# Editing an antibody Fv against an AraC family regulator

The target is an AraC family transcriptional regulator from Cellvibrionales.

Target sequence: MQLPSRDGESSPTNELAPPANRSRTAALIMRMLLSGDLSRLRSETVADELGISPTTLRRRLRAAETSYQQLLDRARQIRCEAQLQERWLPGKTIAWELGYAEVNSFYRAFRRWTGVNYSDFKQQVA

Starting Fv, numbered sequentially along each chain: VH: QVQLQESGPGLVKPSQTLSLTCSFSGFSEFLDYNGVGWIRQPSGKGLEWLAHIGPLGFKSYNPSLKSRLTISKDTSKNQVSLKITSVTAADTAVYFCARSEFFKYYFDSWGQGTLVTVSS VL: DIQMTQSTSSLSASVGDRVTITCRASQSSNRFLNWYQQKPGKAVKLLIYWASILQSGVPSRFSGSGSGTDYTLTISSLQQEDFATYFCQQRKGNQWTFGQGTKLEIK

Computed backbone of the complex, before any changes:
């Protein structure tokens, strides 16, 4: 376990700090999620790749004040933005790239992330 | 809390390359989650966006300056750099770096700026 | 090719005044219009993002409104510390664009 050398100085502010529970396990998971096939990266699969049990995975993420779903959601946001910076894709195509089983799940997530519908966002970005 | 700090040469001769560095205090993972933009301001004038680099390394440039600009990041040093080639007096300005979060499309934390003067 | 126009480059006002600063985008910003404050010797400060949402720590006398191409920043009762230059900004097509700025000066 990494020593929490700066954890005691984190302030509960809305200022510029990233939401950060720094954790070796969370960082490794994010690296996998940012580059991997999201349709195949379930929490059980990721735990296996890291050589730990799913229970240990959940415990470590809880100690870091996050969860697998929160990391996945963040990775999906980051990859979505990067994709849209390169070029626009049809909604079902980008939903597939991000590992959503249904395109409507992507549309709801996108509206939650941005506050606008995916189709409307195209006119402002592209 | 993350603080941004620009560092630059102060004085650069015409035709040389201007190199700027933006450093981030606080979290070593900063560049994995945040984008960084460079903005400049000539004396008495407005803000001019120069370049941006995203968390996954996607780069974008002001089209009018693109041929002269190179933005890069070094995650091991927690730094973002900007190079501007073939400088002239028109490149004299205060240079800022600033943070952006994914999908936010605004700069919510700015450095204090560093003055660069292009003079013989 | 997005242009952001702040038609007033300088505006004089007194403490206590209600002040309105305008910004027009050449193309719709779809609420991704932001406002910044700059004082000499200070870091540029984000005031309002996405047209109308106050950044944390910004006094409630600041407000933003608008949609489409026309946006306003309003200071409901001007204070001494509000004398500064104000910029609007949007990002579209991977291009970040600022308005020219409006300098708010003491009358």
């Amino acid at each position: 376990m990494q020593l929490p050398s700066r954890d005691g100085e984190s302030s509960p502010t809305n200022e510029l700090a990233p939401p950060a529970n720094r954790s070796r396990t969370a960082a490794l998971i994010m690296r996998m999620l940012l580059s991997g096939d999201l349709s195949r990266l379930r929490s059980e699969t990721v735990a296996d790749e890291l050589g730990i049990s799913p229970t240990t995975l959940r415990r470590r993420l809880r100690a870091a004040e996050t969860s697998y779903q929160q990391l996945l959601d963040r990775a999906r946001q980051i990859r979505c933005e990067a994709q849209l910076q390169e070029r626009w894709l049809p909604g079902k195509t980008i939903a597939w790239e991000l590992g959503y089983a249904e395109v409507n799940s992507f549309y709801r997530a996108f509206r939650r992330w941005t506050g606008v519908n995916y189709s409307d966002f195209k006119q402002q970005v592209a | 809390q993350v603080q941004l700090q620009e560092s630059g040469p102060g004085l650069v001769k015409p035709s040389q390359t201007l190199s700027l560095t933006c450093s981030f205090s606080g979290f070593s993972e900063f560049l994995d989650y945040n984008g960084v933009g460079w903005i400049r301001q000539p004396s008495g004038k407005g803000l001019e966006w120069l370049a941006h680099i995203g968390p996954l390394g996607f780069k974008s440039y002001n089209p009018s300056l693109k041929s002269r600009l190179t933005i890069s990041k070094d995650t091991s040093k927690n730094q973002v750099s900007l190079k501007i080639t073939s400088v002239t007096a028109a490149d004299t300005a205060v240079y800022f770096c600033a943070r952006s979060e994914f999908f936010k499309y605004y700069f919510d934390s700015w450095g204090q700026g560093t003055l660069v003067t292009v003079s013989s | 090719d997005i242009q952001m126009t702040q038609s007033t480059s300088s505006l004089s006002a007194s403490v206590g005044d209600r002040v309105t600063i305008t910004c027009r985008a050449s193309q719709s910003s779809n609420r991704f219009l932001n406002w910044y404050q700059q004082k000499p010797g200070k870091a540029v400060k984000l005031l309002i993002y996405w047209a109308s949402i106050l950044q944390s720590g910004v006094p409630s006398r600041f407000s933003g409104s608008g949609s489409g191409t026309d946006y306003t920043l309003t200071i409901s009762s001007l204070q001494q510390e509000d004398f500064a230059t104000y910029f609007c900004q949007q990002r579209k097509g991977n291009q970040w664009t600022f308005g020219q700025g409006t300098k708010l000066e003491i009358k």

Every structure and effect on binding described here is computed rather than measured.

## Heavy-chain Tyr105Met/light-chain Ser56Thr

Heavy-chain Tyr105, in CDR-H3, rests against target Phe121 and Val125, while light-chain Ser56, in CDR-L2, makes no consistent contact. Would Tyr105Met/Ser56Thr bind any differently from the starting design?

Prediction: Yes, far more strongly.

The pose shifts, and Met105 lies against target Phe121 and Gln124. Thr56 still has no consistent contact, so the flexible methionine is the likelier cause, though neither edit is tested alone. This variant becomes the parent, the design that further edits build on.

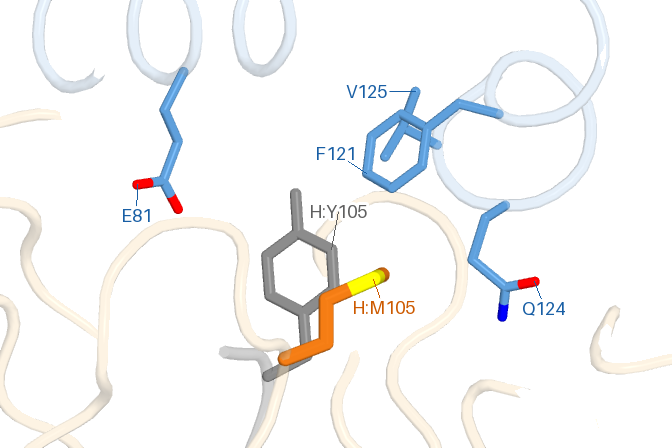
Heavy-chain Tyr105Met near target Phe121, Gln124 and Val125, with the old side chain gray, the new one orange and target residues blue. Here and below, any dashes link polar atoms that lie close in one sampled model; the text counts only contacts that most of the models share.

## Heavy-chain Tyr33Arg

Tyr33, in CDR-H1, touches target Met30 and Arg74, and its backbone hydrogen-bonds to that arginine. Does Tyr33Arg favor binding or disfavor it?

Prediction: It strongly disfavors it.

Arg33 only grazes target Arg74, and the binder shifts, losing contacts with target Arg22, Ile78 and Arg79. Replacing an aromatic ring with a positive charge beside an arginine probably sacrifices packing and adds repulsion. Tyr33 stays.

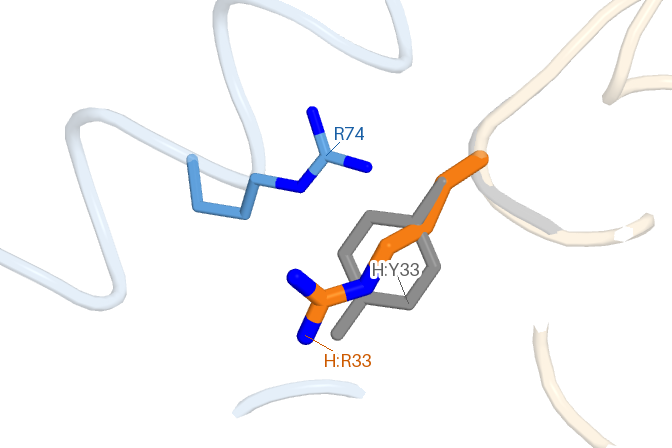
Heavy-chain Tyr33Arg beside target Arg74, with the old binder overlaid on the new pose.

## Light-chain Gln90Thr

Gln90, in CDR-L3, only brushes target Gln124. Would Gln90Thr make the binder better?

Prediction: Probably not; it looks much worse.

Thr90 brushes the same residue, so direct contact does not explain the drop. Nearby, light-chain Lys92 and Asn94 lose hydrogen bonds to the target's backbone, suggesting that glutamine helps shape the loop. The parent keeps Gln90.

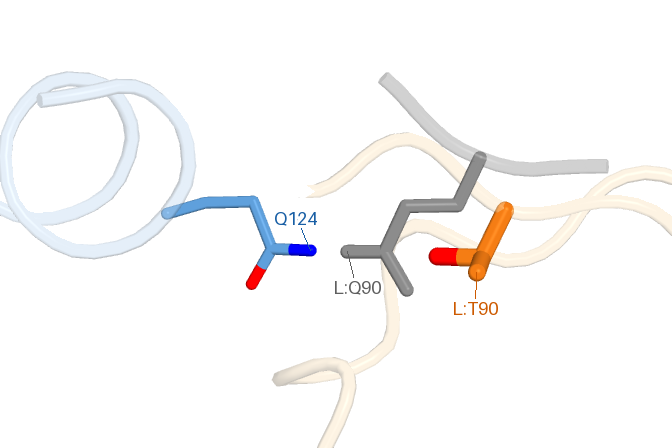
Light-chain Gln90Thr near target Gln124.

## Heavy-chain Phe58Asn

Phe58, in CDR-H2, lies against target Gln85 and Glu86. Which binds more tightly, the Phe58Asn variant or the parent?

Prediction: The variant does.

In a shifted pose, Asn58 contacts target Ala82 and hydrogen-bonds to Glu86. A small amide plausibly suits this polar patch better than a ring that cannot offer such a bond. The edit is carried forward.

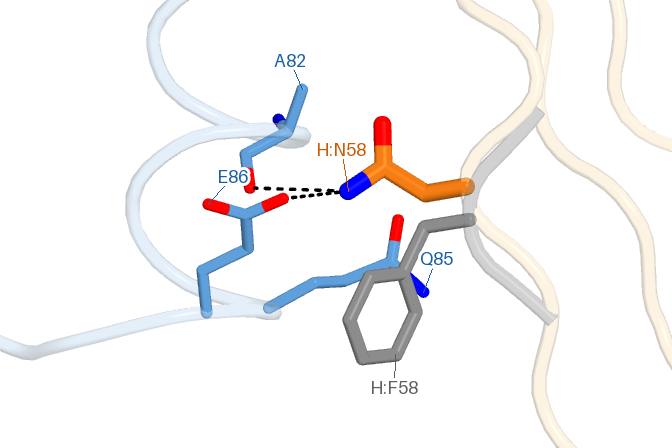
Heavy-chain Phe58Asn with target Ala82, Gln85 and Glu86.

## Heavy-chain Asp32Leu

Asp32, in CDR-H1, forms a salt bridge with target Arg31. Is Asp32Leu an improvement or a regression?

Prediction: An improvement.

Leu32 settles along a target helix, against Ala27, Met30, Arg31 and Leu34, while heavy-chain Glu29 takes over the salt bridge. The binder seems to gain hydrophobic packing without giving up the charge pairing. This variant is the new parent.

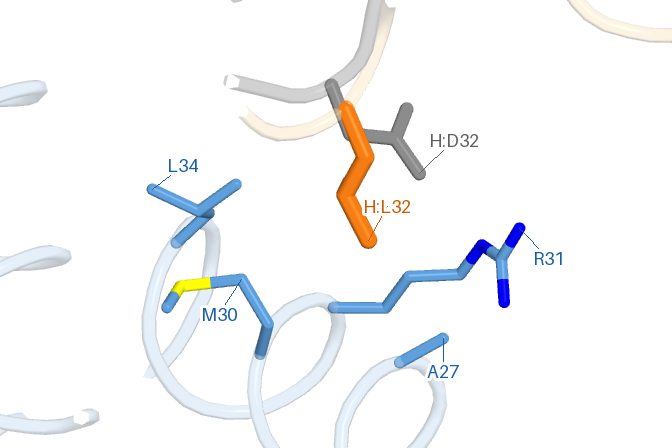
Heavy-chain Asp32Leu with target Ala27, Met30, Arg31 and Leu34.

## Light-chain Gly93Gln

Gly93, in CDR-L3, hydrogen-bonds to target Gln124, backbone to backbone. Is the Gly93Gln variant worse at binding than the parent?

Prediction: No, it is about equivalent.

Gln93 keeps that bond, which needs no side chain. Elsewhere, heavy-chain Phe102 gains packing while Glu101 loses polar contacts, perhaps an even trade. The edit is not kept.

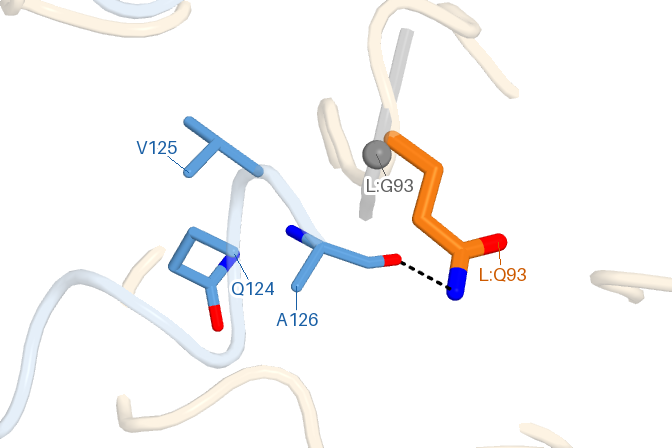
Light-chain Gly93Gln near target Gln124, Val125 and Ala126.

## Light-chain Lys92Arg

Lys92, also in CDR-L3, skims target Gln123 and Gln124. Would Lys92Arg change how well the Fv binds?

Prediction: No, essentially not.

Arg92 leans on target Gln123 and hydrogen-bonds to its backbone, while heavy-chain Glu101 loses its bond to target Gln77. These changes may offset each other. The parent stands.

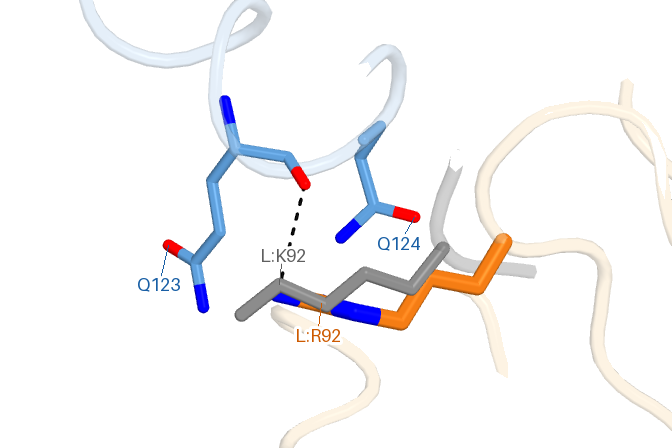
Light-chain Lys92Arg beside target Gln123 and Gln124.

## Heavy-chain Leu56His

Leu56, in CDR-H2, nestles among target Leu34, Ile78, Arg79 and Ala82. Does Leu56His favor binding or disfavor it?

Prediction: It disfavors it.

The pose shifts, and His56 trades target Leu34 and Arg79 for contact with Glu81 and a hydrogen bond to Gln85. Heavy-chain Asn58 also loses its bond to target Glu86. A polar ring probably fits this largely hydrophobic patch less well, and Leu56 stays.

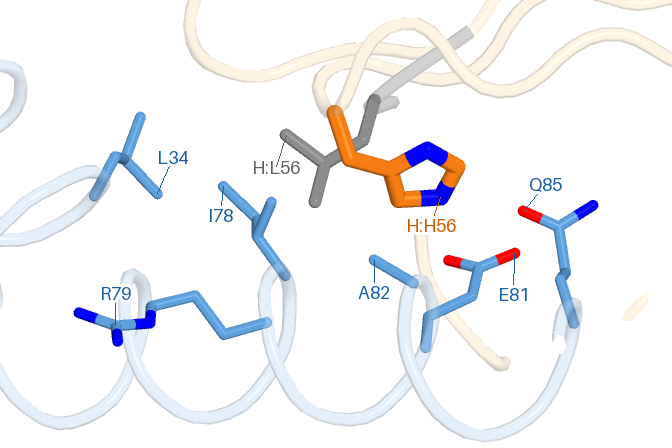
Heavy-chain Leu56His among target Leu34, Ile78, Arg79, Glu81, Ala82 and Gln85.

## Heavy-chain Tyr33Arg/Met105Ile

In this parent, Tyr33 touches target Met30 and bonds through its backbone to Arg74, while Met105 contacts target Phe121 and Gln124. Would Tyr33Arg/Met105Ile make the binder better?

Prediction: Probably not; it looks far worse.

The binder shifts, leaving Arg33 with only target Met30 and Ile105 with only target Phe121. Tyr33Arg is the likely culprit, given its earlier result alone, but the isoleucine's share is unknown. Neither edit is kept.

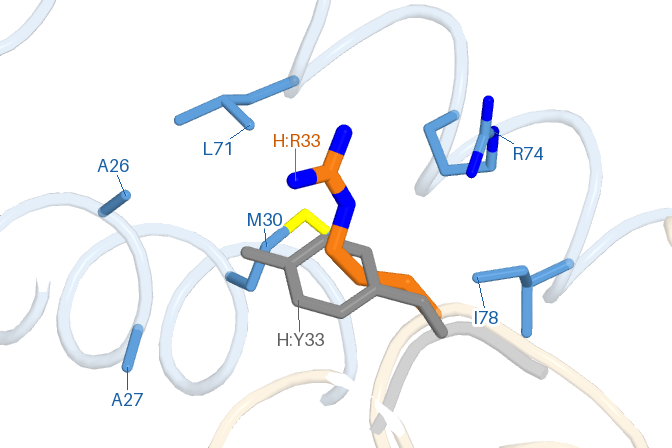
Heavy-chain Tyr33Arg near target Met30, Leu71, Arg74 and Ile78.

## Light-chain Gly93Leu

Gly93 meets the target only through its backbone bond with Gln124. Which binds more tightly, the Gly93Leu variant or the parent?

Prediction: Neither; they look equivalent.

Leu93 reaches target Leu84, Gln85, Phe121 and Val125, and its backbone now bonds to Gln85. Heavy-chain Asn58 and Glu101 lose hydrogen bonds, however, which may cancel the added packing. Glycine remains.

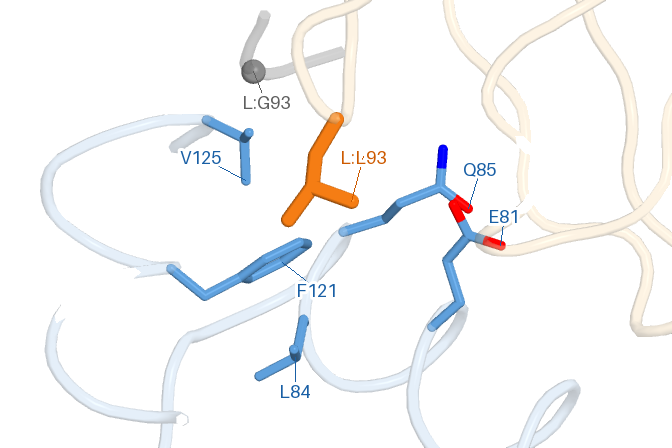
Light-chain Gly93Leu among target Leu84, Gln85, Phe121 and Val125, with the old binder overlaid on the new pose.

## Light-chain Ser29Thr

The backbone of Ser29, in CDR-L1, hydrogen-bonds to target Gln124. Is Ser29Thr an improvement or a regression?

Prediction: Neither; it performs on par.

Thr29 makes the same backbone bond, so its extra methyl group apparently adds little. The parent is unchanged.

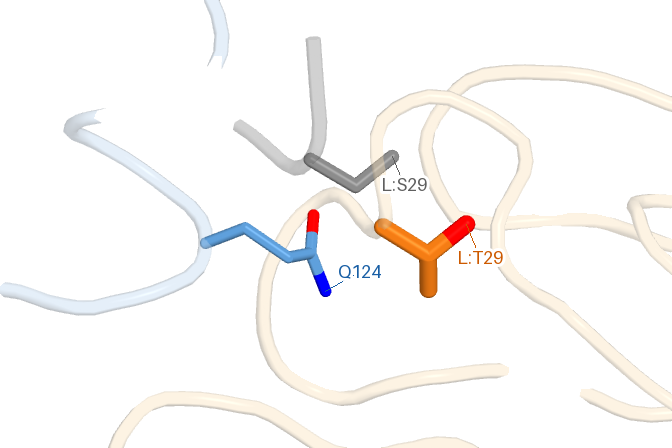
Light-chain Ser29Thr beside target Gln124.

## Heavy-chain Leu32Arg

Leu32 covers target Ala27, Met30, Arg31 and Leu34. Is the Leu32Arg variant worse at binding than the parent?

Prediction: Yes, it is worse.

Arg32 touches only target Arg31, bringing like charges together, and the pose shifts. Repulsion and lost hydrophobic contact probably both contribute. Leu32 is retained.

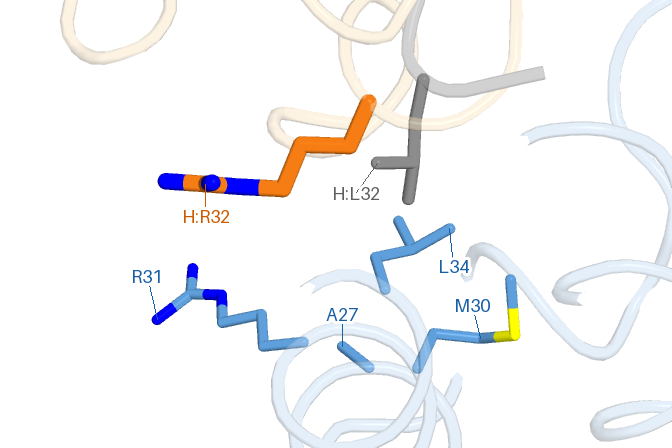
Heavy-chain Leu32Arg with target Ala27, Met30, Arg31 and Leu34.

## Heavy-chain Phe103Ser/light-chain Phe32Lys

Heavy-chain Phe103, in CDR-H3, occupies a pocket formed by target Gln77, Cys80, Glu81, Leu84, Phe110, Trp113, Thr114 and Phe121. Light-chain Phe32, in CDR-L1, touches target Val116, Phe121 and Gln124. Would Phe103Ser/Phe32Lys bind any differently from the parent?

Prediction: Yes, more weakly.

In a shifted pose, Ser103 hydrogen-bonds to target Gln77 and the Trp113 backbone but abandons most of the pocket. Lys32 bonds to the backbone of target Thr114 and loses Phe121. The new polar contacts apparently cannot replace the aromatic packing, though the two edits' effects cannot be separated. Both are dropped.

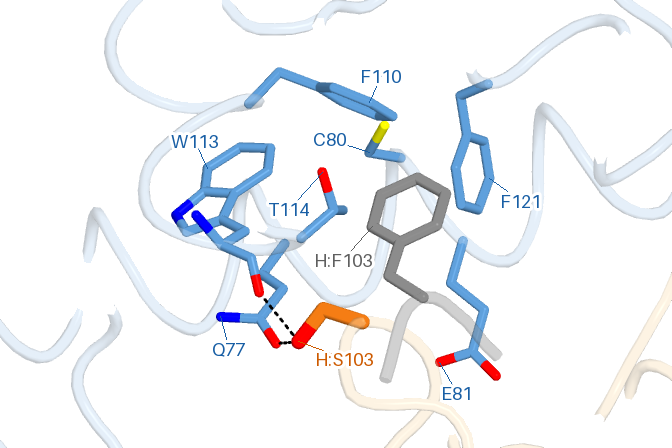
Heavy-chain Phe103Ser among target Gln77, Cys80, Phe110, Trp113 and Phe121.

## Heavy-chain Asn58Gln

Asn58 now rests on target Ala82, hydrogen-bonding to that residue's backbone and to target Glu86. Does Asn58Gln favor binding or disfavor it?

Prediction: Neither, it seems.

The longer Gln58 contacts target Ala82 and Gln85 without those bonds. Asparagine's earlier edge over phenylalanine may therefore owe more to polarity or reduced bulk than to any particular hydrogen bond. Asn58 stays.

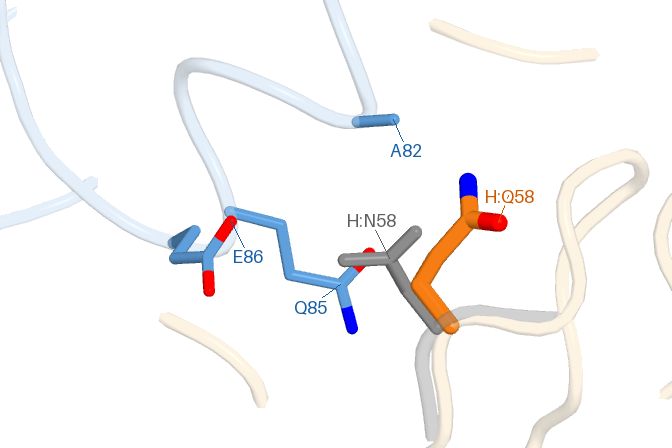
Heavy-chain Asn58Gln with target Ala82, Gln85 and Glu86.

## Heavy-chain Asp32Leu/Phe58Asn/Tyr105Met with light-chain Ser56Thr

The best design overall carries these four edits. It is predicted to bind far better than the start, with a confidently modelled interface.

Final sequence: VH: QVQLQESGPGLVKPSQTLSLTCSFSGFSEFLLYNGVGWIRQPSGKGLEWLAHIGPLGNKSYNPSLKSRLTISKDTSKNQVSLKITSVTAADTAVYFCARSEFFKMYFDSWGQGTLVTVSS VL: DIQMTQSTSSLSASVGDRVTITCRASQSSNRFLNWYQQKPGKAVKLLIYWASILQTGVPSRFSGSGSGTDYTLTISSLQQEDFATYFCQQRKGNQWTFGQGTKLEIK

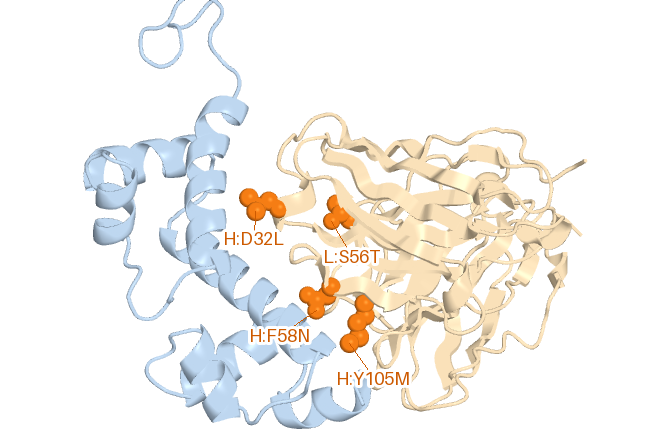
The final complex, with the target pale blue, the binder pale orange and side chains that differ from the start as orange spheres.

## What this target wants from a binder

The predictions favor hydrophobic heavy-chain side chains along the target's helices: Leu32 against target Ala27, Met30 and Leu34, Tyr33 beside target Met30 and Arg74, and Leu56 against target Leu34 and Ile78. At heavy-chain position 58, near target Gln85 and Glu86, they favor an amide, with asparagine and glutamine about equal.

Around target Phe121, they favor heavy-chain Phe103 in its pocket, along with heavy-chain Met105 and light-chain Phe32, although the evidence for each comes from paired edits. Light-chain positions 29 and 93 bond through their backbones and, like position 92, tolerate the substitutions tried.

The predictions argue against arginine at heavy-chain position 32 or 33, close to the target's own arginines, and against trading hydrophobic packing for hydrogen bonds, as with histidine at heavy-chain position 56. They also strongly disfavor threonine in place of light-chain Gln90, a reminder that a residue with little target contact is not necessarily free to change.